A lysine near the end of a helix, long and positively charged, stood out in the site on this target, a bacterial antitoxin VbhA domain-containing protein. Beyond it, a short leucine-bearing loop led into another helix. The binder was an antibody Fv. Every structure and binding effect described here was predicted by computer, and none was measured.

Target sequence: MGIKNDIEKFASDHKIALRDYQKSNLRNIEREYDGGKIDKDGVVNKVAFELKKEGRLLSSGEMRELKGKLH

Starting antibody: VH: EVQLQQSGPDLVKPGASVKISCKTSGYTFTDYNMHWVKQSHGKSLEWIGGIYPYNGKASYNQKFKDKATMTVDKSSSTGYMELRSLTSEDSAVYYCTREDLYIPGIIAFGYWGQGTLVTVSS VL: DIQMTQTTSSLSASLGDRVTITCSASQGIFRDLNWYQQKPDGTVKLLIYYAKYLASGVPSRFSGSGSGTDYSLTISNLEPEDIATYYCQQTYSFPLTFGGGTKLEIK

The predicted pose of the binder on its target:
Amino acid sequence: MGIKNDIEKFASDHKIALRDYQKSNLRNIEREYDGGKIDKDGVVNKVAFELKKEGRLLSSGEMRELKGKLH
Amino acid sequence: EVQLQQSGPDLVKPGASVKISCKTSGYTFTDYNMHWVKQSHGKSLEWIGGIYPYNGKASYNQKFKDKATMTVDKSSSTGYMELRSLTSEDSAVYYCTREDLYIPGIIAFGYWGQGTLVTVSS
Amino acid sequence: DIQMTQTTSSLSASLGDRVTITCSASQGIFRDLNWYQQKPDGTVKLLIYYAKYLASGVPSRFSGSGSGTDYSLTISNLEPEDIATYYCQQTYSFPLTFGGGTKLEIK
């Protein structure tokens, strides 16, 4: 179970509908994380960036919750 | 040096609209979220919403969703907030502010404009 | 919405005093709390983020503490430029909300 699934679960729990291009970008984020290029803070930052492309800002609580859900 | 310079005070009539500007300098405008905050006389600060200047996408406090419209002009590094259907309850000082990036995953407003007084009078 | 309460609206102290300003949240906010200073001319600046970290350029006489629902800002060795109103803000959930402010006056 990779971090892409963790991120998608977070999005579902918060009623965030992911566009297809965003789902593709989550695969890229997962590759970077699995390859050691970014840590969990880097994942949270990239996910927050992805979501604000569609106008969804994350609160501090949501960003911490996301980080805590990443395997 | 980061600066957020707001437009001057406005005296407006009930039912009209007003558009407040927030011109920025000293940083890359499209890299940081901009937020708007209302301060009514005798009341606390209220968060109106935030906007991502790169694409102009905005998120609003539900209380202000039918009152305020935030926009940006990337070419002039300027944010705007329009208030419509003005009433005396809209009389306040309005601030633009920039979200900071001190620690990933943290929201903090590290830079503020000087405020714009809006007075709605009959 | 999370309500932020600063029960003390006005506070008077002498130069050199240690002053503590409190802020409570209507639910736990997990240290997602900032402190802002608003000078009498309306100028606002960030003092403290994530309950306890000093913003850039803020004097070390300012400190923040707290967890759960209860937070505080302490000013040690009060100086004349500390005349201001101090606001807490939670960032745990939207809408972001502020306390009602505590006005600090120097005798």

Antibody residues carry H: or L: for the heavy or light chain and are numbered sequentially along each; residues without a prefix belong to the target. At the start, H:N33 hydrogen-bonded to that lysine, K52, while H:Y52 lay against it and F49. CDR-L3 followed the target from L57 to G61, and L:D32 formed a salt bridge with R64. Each trial was built on the running best and compared with it.

In trial 1, the predicted effect of L:T91->S and L:S93->N on binding was a large reduction. In CDR-L3, L:T91 had hydrogen-bonded to S60 through both backbone and side chain, whereas L:S93 only grazed S59. The variant could not be placed reliably on the target. Serine keeps the hydroxyl, so threonine's methyl may have mattered, but the asparagine could also have been responsible.

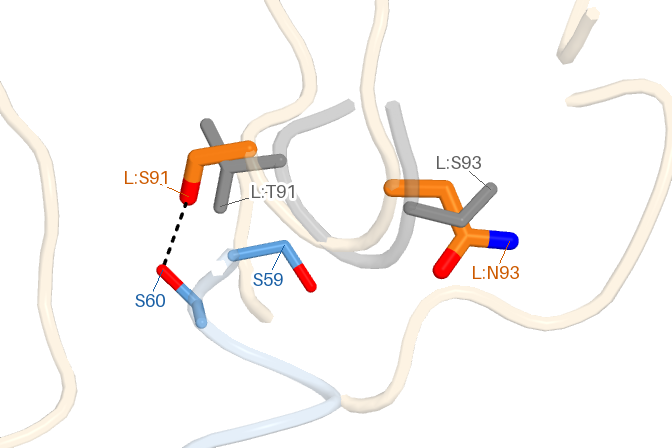
L:T91->S and L:S93->N beside S59 and S60, with old side chains gray, new ones orange and target residues blue. Each close-up shows one of several predicted models, with close polar atoms joined by dashes; the text counts only contacts that most of the models share.

In trial 2, H:G105->L with H:G110->D was expected to raise affinity. The CDR-H3 glycine at H:105 had merely brushed S60 and M63; leucine reached D41, V44, M63, R64 and K67, although H:P104 lost contact with N45. Valine, methionine and the carbon stems of arginine and lysine offer a greasy surface that plausibly suited leucine. H:D110 made no lasting contact, though an indirect contribution remained possible. Both substitutions were carried forward.

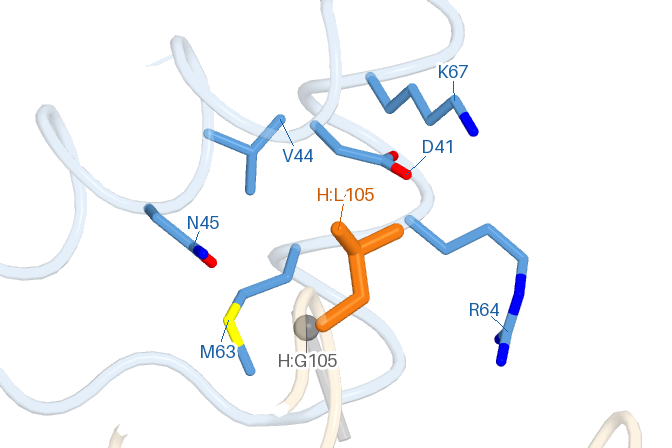
H:G105->L among D41, V44, M63, R64 and K67.

Trial 3 paired L:Y92->H with L:F94->Y, which left predicted affinity about as it was. Histidine kept the hydrogen bonds to S59 and G61, as might be expected of bonds made by the antibody's backbone. Tyrosine covered L57, L58 and S59 just as phenylalanine had. The running best was unchanged.

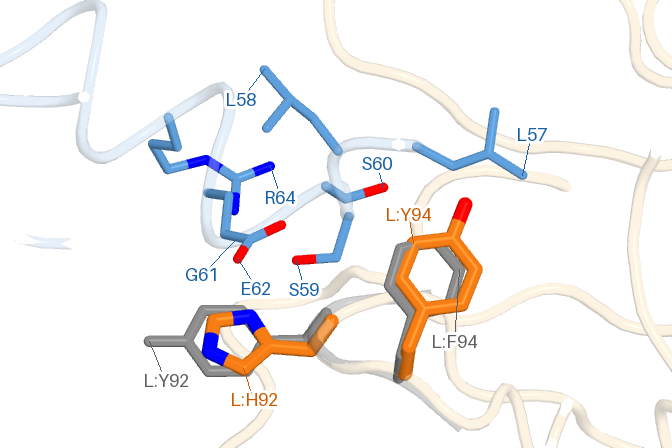
L:Y92->H and L:F94->Y along the target from L57 to E62.

Following H:N33->T, H:P104->D and L:F94->Y in trial 4, the modelled complex was far more stable. Threonine in CDR-H1 preserved the hydrogen bond to K52, and L:Y94 kept its predecessor's contacts. Elsewhere, H:E99 gained a salt bridge with K52, H:Y52 and H:K57 settled against K53, and L:T91 lost a backbone hydrogen bond to S60. H:D104 sat near the like-charged D41, which hardly explains a gain. A closer fit around the two lysines may have helped, but no single substitution could be credited. This became the running best.

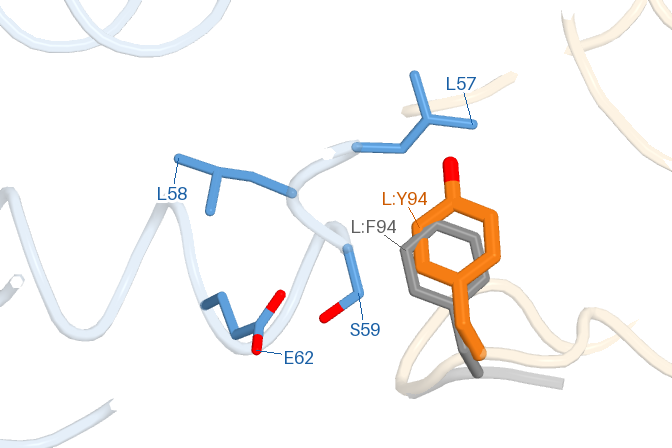
L:F94->Y beside L57, L58, S59 and E62.

The binder with H:D31->M and H:Y52->D, in trial 5, was predicted to underperform the running best by far. H:D31 had only skimmed F49, but the CDR-H2 tyrosine had rested against F49, K52 and K53. No dependable complex emerged. Although aspartate might seem a good partner for lysines, it probably could not replace a broad aromatic face.

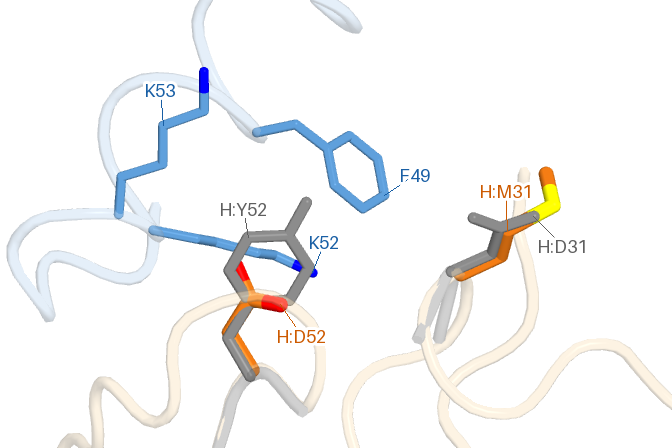
H:Y52->D and H:D31->M near F49, K52 and K53, with the variant laid onto the earlier design's pose.

In trial 6, the computed effect of H:L105->K and L:S93->T was a large reduction in binding. Lysine formed a salt bridge with D41 and still touched V44 and M63, but it gave up R64 and brought its positive charge close to K67. The H:E99 salt bridge and the contacts of H:Y102 with N45 also disappeared. Since L:93 remained peripheral, the charge at H:105 was the likelier culprit.

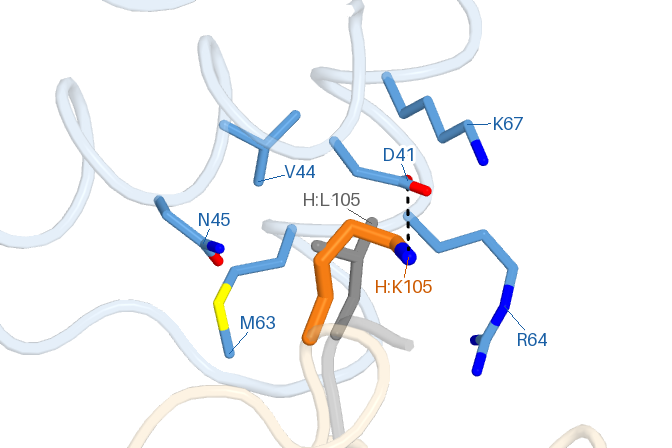
H:L105->K among D41, V44, M63, R64 and K67.

In trial 7, H:S59->N, H:E99->M and L:Y94->S were expected to lower affinity sharply. Together they removed the charge paired with K52, removed the ring covering L57 through S59, and altered another neighbour of L57. The resulting binding geometry was uncertain, and the blame could not be divided.

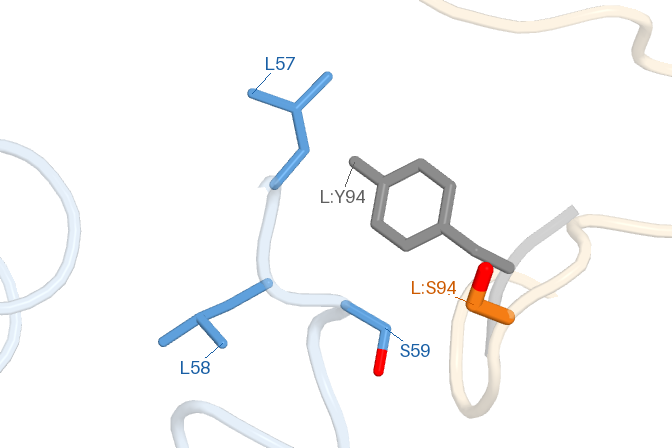
L:Y94->S beside L57, L58 and S59.

Trial 8 combined H:H35->V with H:N55->W, which greatly weakened predicted affinity. Tryptophan in CDR-H2 still leaned on K53 but lacked asparagine's hydrogen bond to its backbone, and valine lost histidine's faint contact with L57. H:L101 reached M63, yet the H:E99 salt bridge and the bond from H:Y102 to N45 were gone. Added bulk apparently did not compensate for well-placed polar groups.

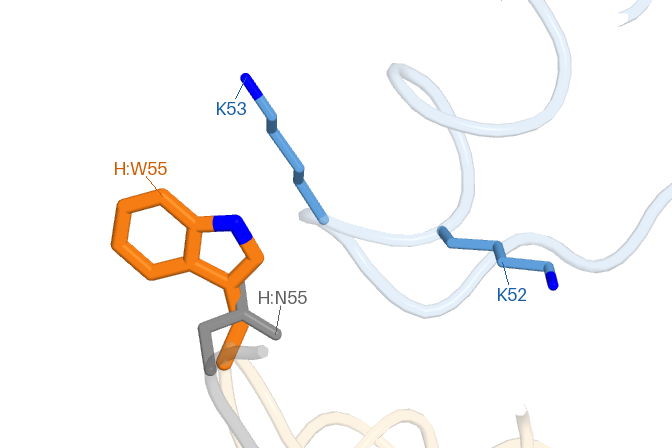
H:N55->W beside K52 and K53.

Following L:T91->I and L:Y94->P in trial 9, the modelled complex was much less stable. Isoleucine retained the backbone-to-backbone bond with S60 but had no hydroxyl for the side-chain bond. Proline touched S59 and E62, abandoning L57 and L58. H:Y102 also loosened its hold on N45 and K52. Either CDR-L3 change could have been costly.

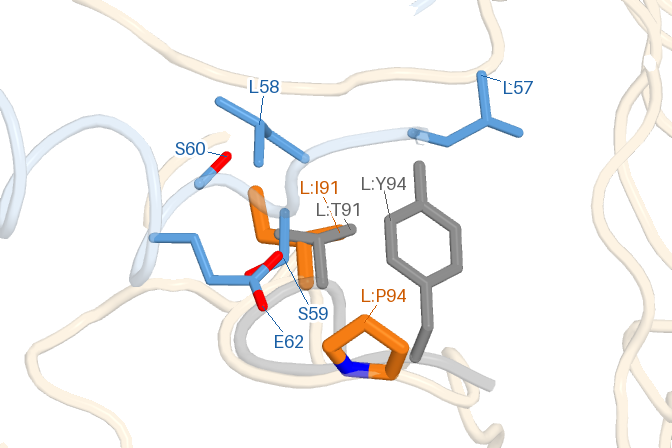
L:T91->I and L:Y94->P along L57 through S60 and E62.

In trial 10, the binder with H:L105->G and L:Y94->L was predicted to underperform the running best. Glycine made a backbone hydrogen bond to S60 but left V44, M63, R64 and K67 without their leucine partner. The smaller side chain at L:94 held L57 and S59 but missed L58. Both changes reduced nonpolar coverage, a plausible reason for the decline.

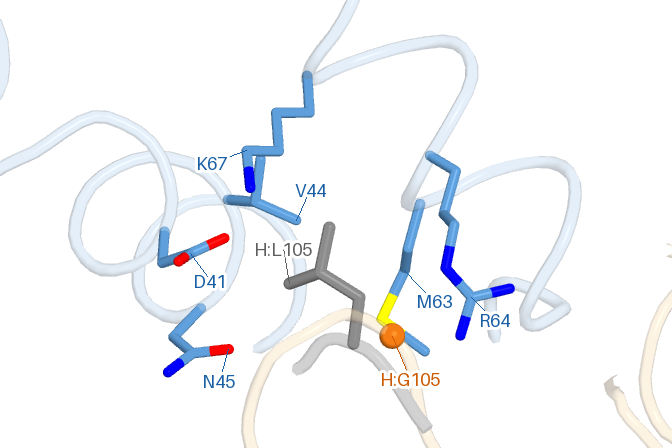
H:L105->G among D41, V44, M63, R64 and K67.

In trial 11, the predicted effect of H:D104->P and L:Y94->H on binding was a large reduction. Restoring proline removed the like-charge pairing with D41. Histidine hydrogen-bonded to the backbone of L57 but lost L58, while H:E99 parted from K52 and H:Y52 from F49. Relieving an apparent repulsion was therefore not enough, although the accompanying histidine obscured what H:D104 itself contributed.

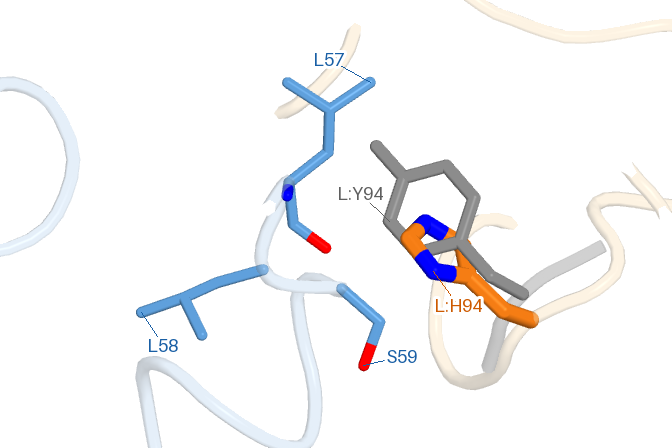
L:Y94->H beside L57, L58 and S59.

In trial 12, H:G50->I, H:Y52->F and H:L101->F were expected to lower affinity greatly. H:G50 and H:L101 had lain just within reach of L57 and F49, respectively, and both grew larger, while H:52 kept its ring but lost its hydroxyl. Crowding was possible, but without a trustworthy model of the complex the cause stayed open.

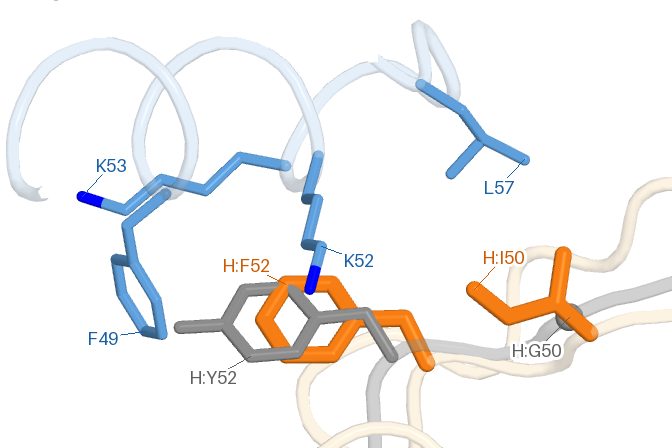
H:Y52->F and H:G50->I near F49, K52, K53 and L57.

Trial 13 brought together H:L105->F and L:Y94->H, which strongly weakened predicted affinity. Phenylalanine covered leucine's patch and reached D41 too, its backbone now bonding to S60 instead of R64. Histidine again missed L58, and the H:E99 salt bridge broke, as in trial 11. That repetition cast suspicion on histidine without clearing phenylalanine.

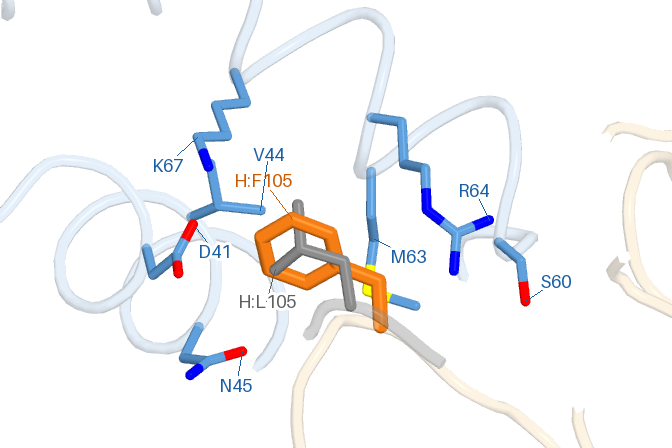
H:L105->F among D41, V44, S60, M63, R64 and K67.

Following H:Y52->R and L:D32->G in trial 14, the complex was predicted to be far less stable. Arginine put a positive charge where tyrosine had met F49, K52 and K53, and glycine in CDR-L1 removed the salt-bridge partner of R64. No convincing bound arrangement was found, though both changes looked electrostatically unfavourable for this basic surface.

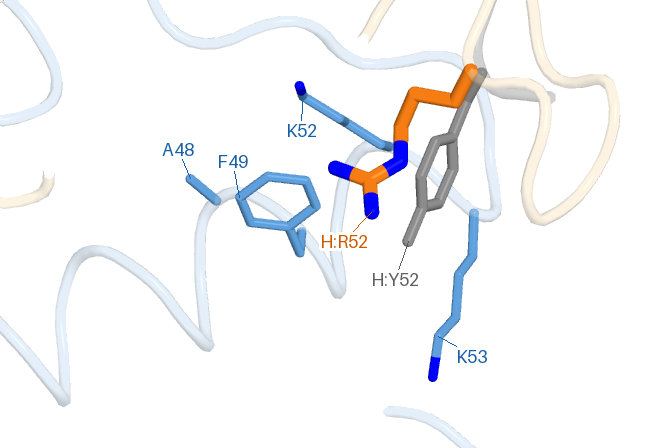
H:Y52->R near A48, F49, K52 and K53, with the variant laid onto the earlier design's pose.

The binder with H:T33->Y and H:L105->F, in trial 15, was predicted to fall far short of the running best. Tyrosine lay against K52 and L57 but sacrificed threonine's hydrogen bond. Phenylalanine made the same contacts as in trial 13, while H:Y102 drew away from N45 and A48. The larger rings may have displaced CDR-H3 from the helix.

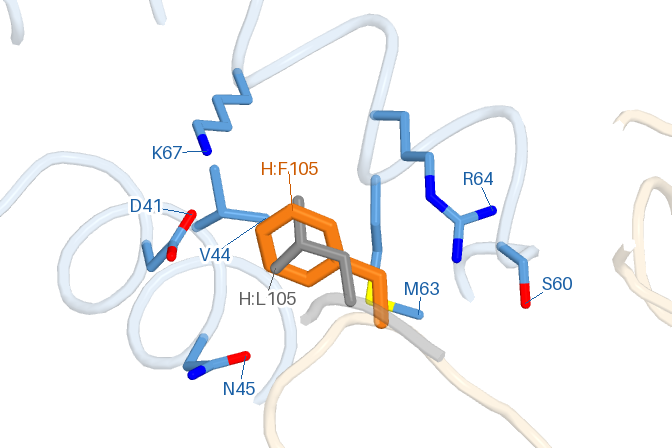
H:L105->F with D41, V44, N45, M63, R64 and K67.

In trial 16, the computed effect of L:F30->Y and L:Y92->N on binding was roughly neutral. L:30 stayed at the fringe of R64. Asparagine no longer rested on G61 but preserved the backbone hydrogen bonds to S59 and G61. As in trial 3, the backbone at L:92 seemed to matter more than its side chain. Neither substitution was kept.

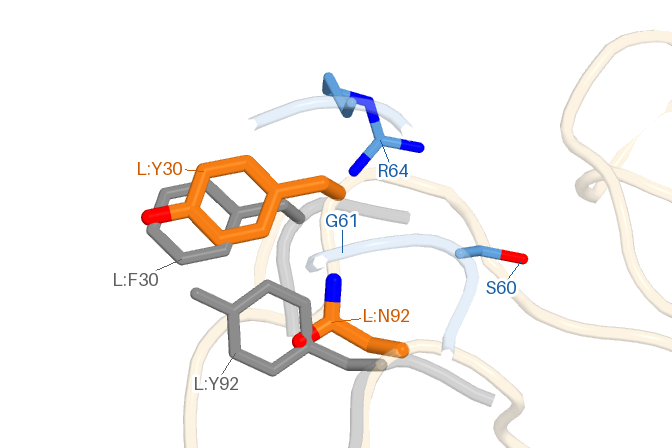
L:Y92->N and L:F30->Y near S60, G61 and R64.

In trial 17, H:D31->E, L:D32->T and L:T91->I were expected to lower affinity steeply. The first was a conservative change at the edge of F49; the others removed the charge facing R64 and the hydroxyl bonded to S60. Those losses were plausible causes, but the variant's position on the target was too uncertain to tell.

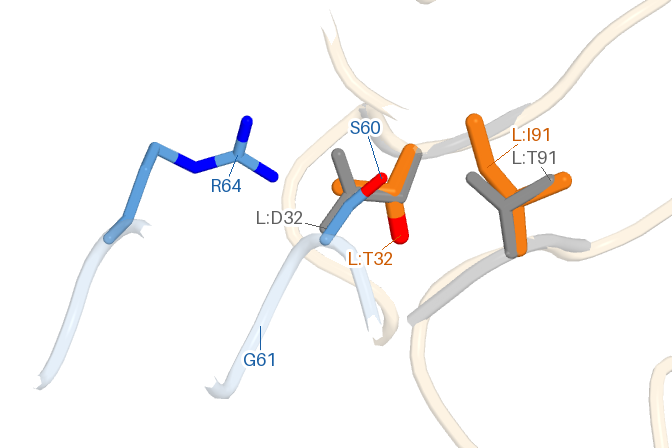
L:D32->T and L:T91->I near S60, G61 and R64, with the variant laid onto the earlier design's pose.

Trial 18 paired H:D100->N with H:Y102->F, which weakened predicted affinity. The CDR-H3 tyrosine had nestled among N45, A48, F49, K52 and M63, hydrogen-bonding to K52 and, through its backbone, to N45. Phenylalanine scarcely reached N45, and the H:E99 salt bridge vanished. The hydroxyl may have anchored the ring, although H:100, which had no steady target contact, could have affected the loop's shape.

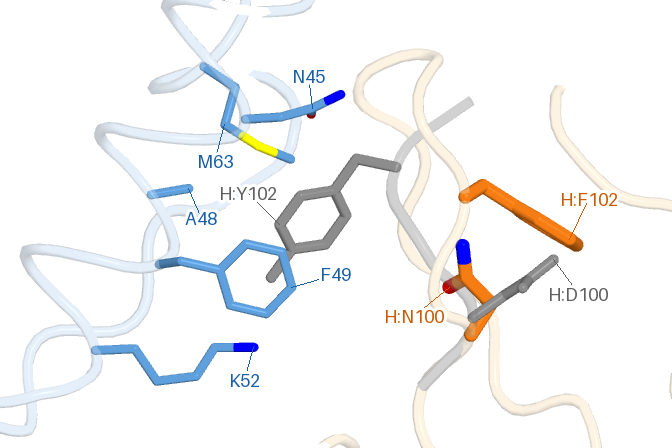
H:Y102->F and H:D100->N near N45, A48, F49, K52 and M63.

The best design overall came from trial 4 and carried H:N33->T, H:P104->D, H:G105->L, H:G110->D and L:F94->Y. Its interface was modelled with confidence, and it was predicted to bind far better than the starting antibody.

Final antibody: VH: EVQLQQSGPDLVKPGASVKISCKTSGYTFTDYTMHWVKQSHGKSLEWIGGIYPYNGKASYNQKFKDKATMTVDKSSSTGYMELRSLTSEDSAVYYCTREDLYIDLIIAFDYWGQGTLVTVSS VL: DIQMTQTTSSLSASLGDRVTITCSASQGIFRDLNWYQQKPDGTVKLLIYYAKYLASGVPSRFSGSGSGTDYSLTISNLEPEDIATYYCQQTYSYPLTFGGGTKLEIK

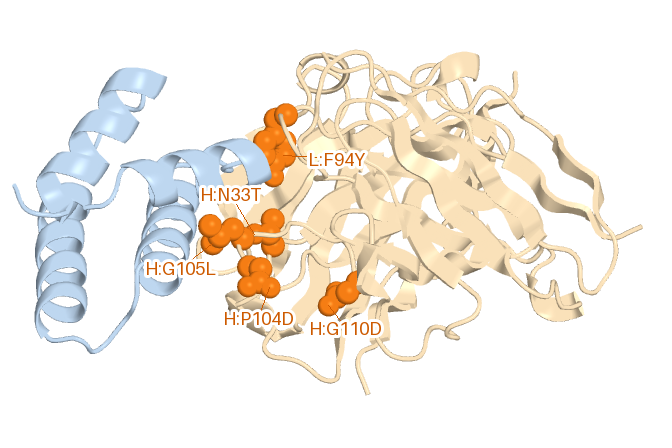
The final complex, with the target pale blue, the binder pale orange and side chains that differ from the start as orange spheres.

Because substitutions always came in groups, the preferences of individual positions remained inferences. The predictions favoured surrounding K52 with a small hydrogen-bonding residue at H:33, an acid at H:99 and tyrosines at H:52 and H:102, with asparagine at H:55 holding the backbone of K53. They favoured leucine at H:105 for the patch around V44 and M63, and phenylalanine or tyrosine at L:94 across L57 through S59. Threonine at L:91 suited S60, and aspartate at L:32 suited R64, while L:92 tolerated different side chains with its backbone bonds intact.

The predictions argued against positive charges beside the target's lysines, against stripping the acids and hydroxyls that met K52, S60 and R64, and against trading a well-placed hydrogen bond or a fitting leucine for extra bulk.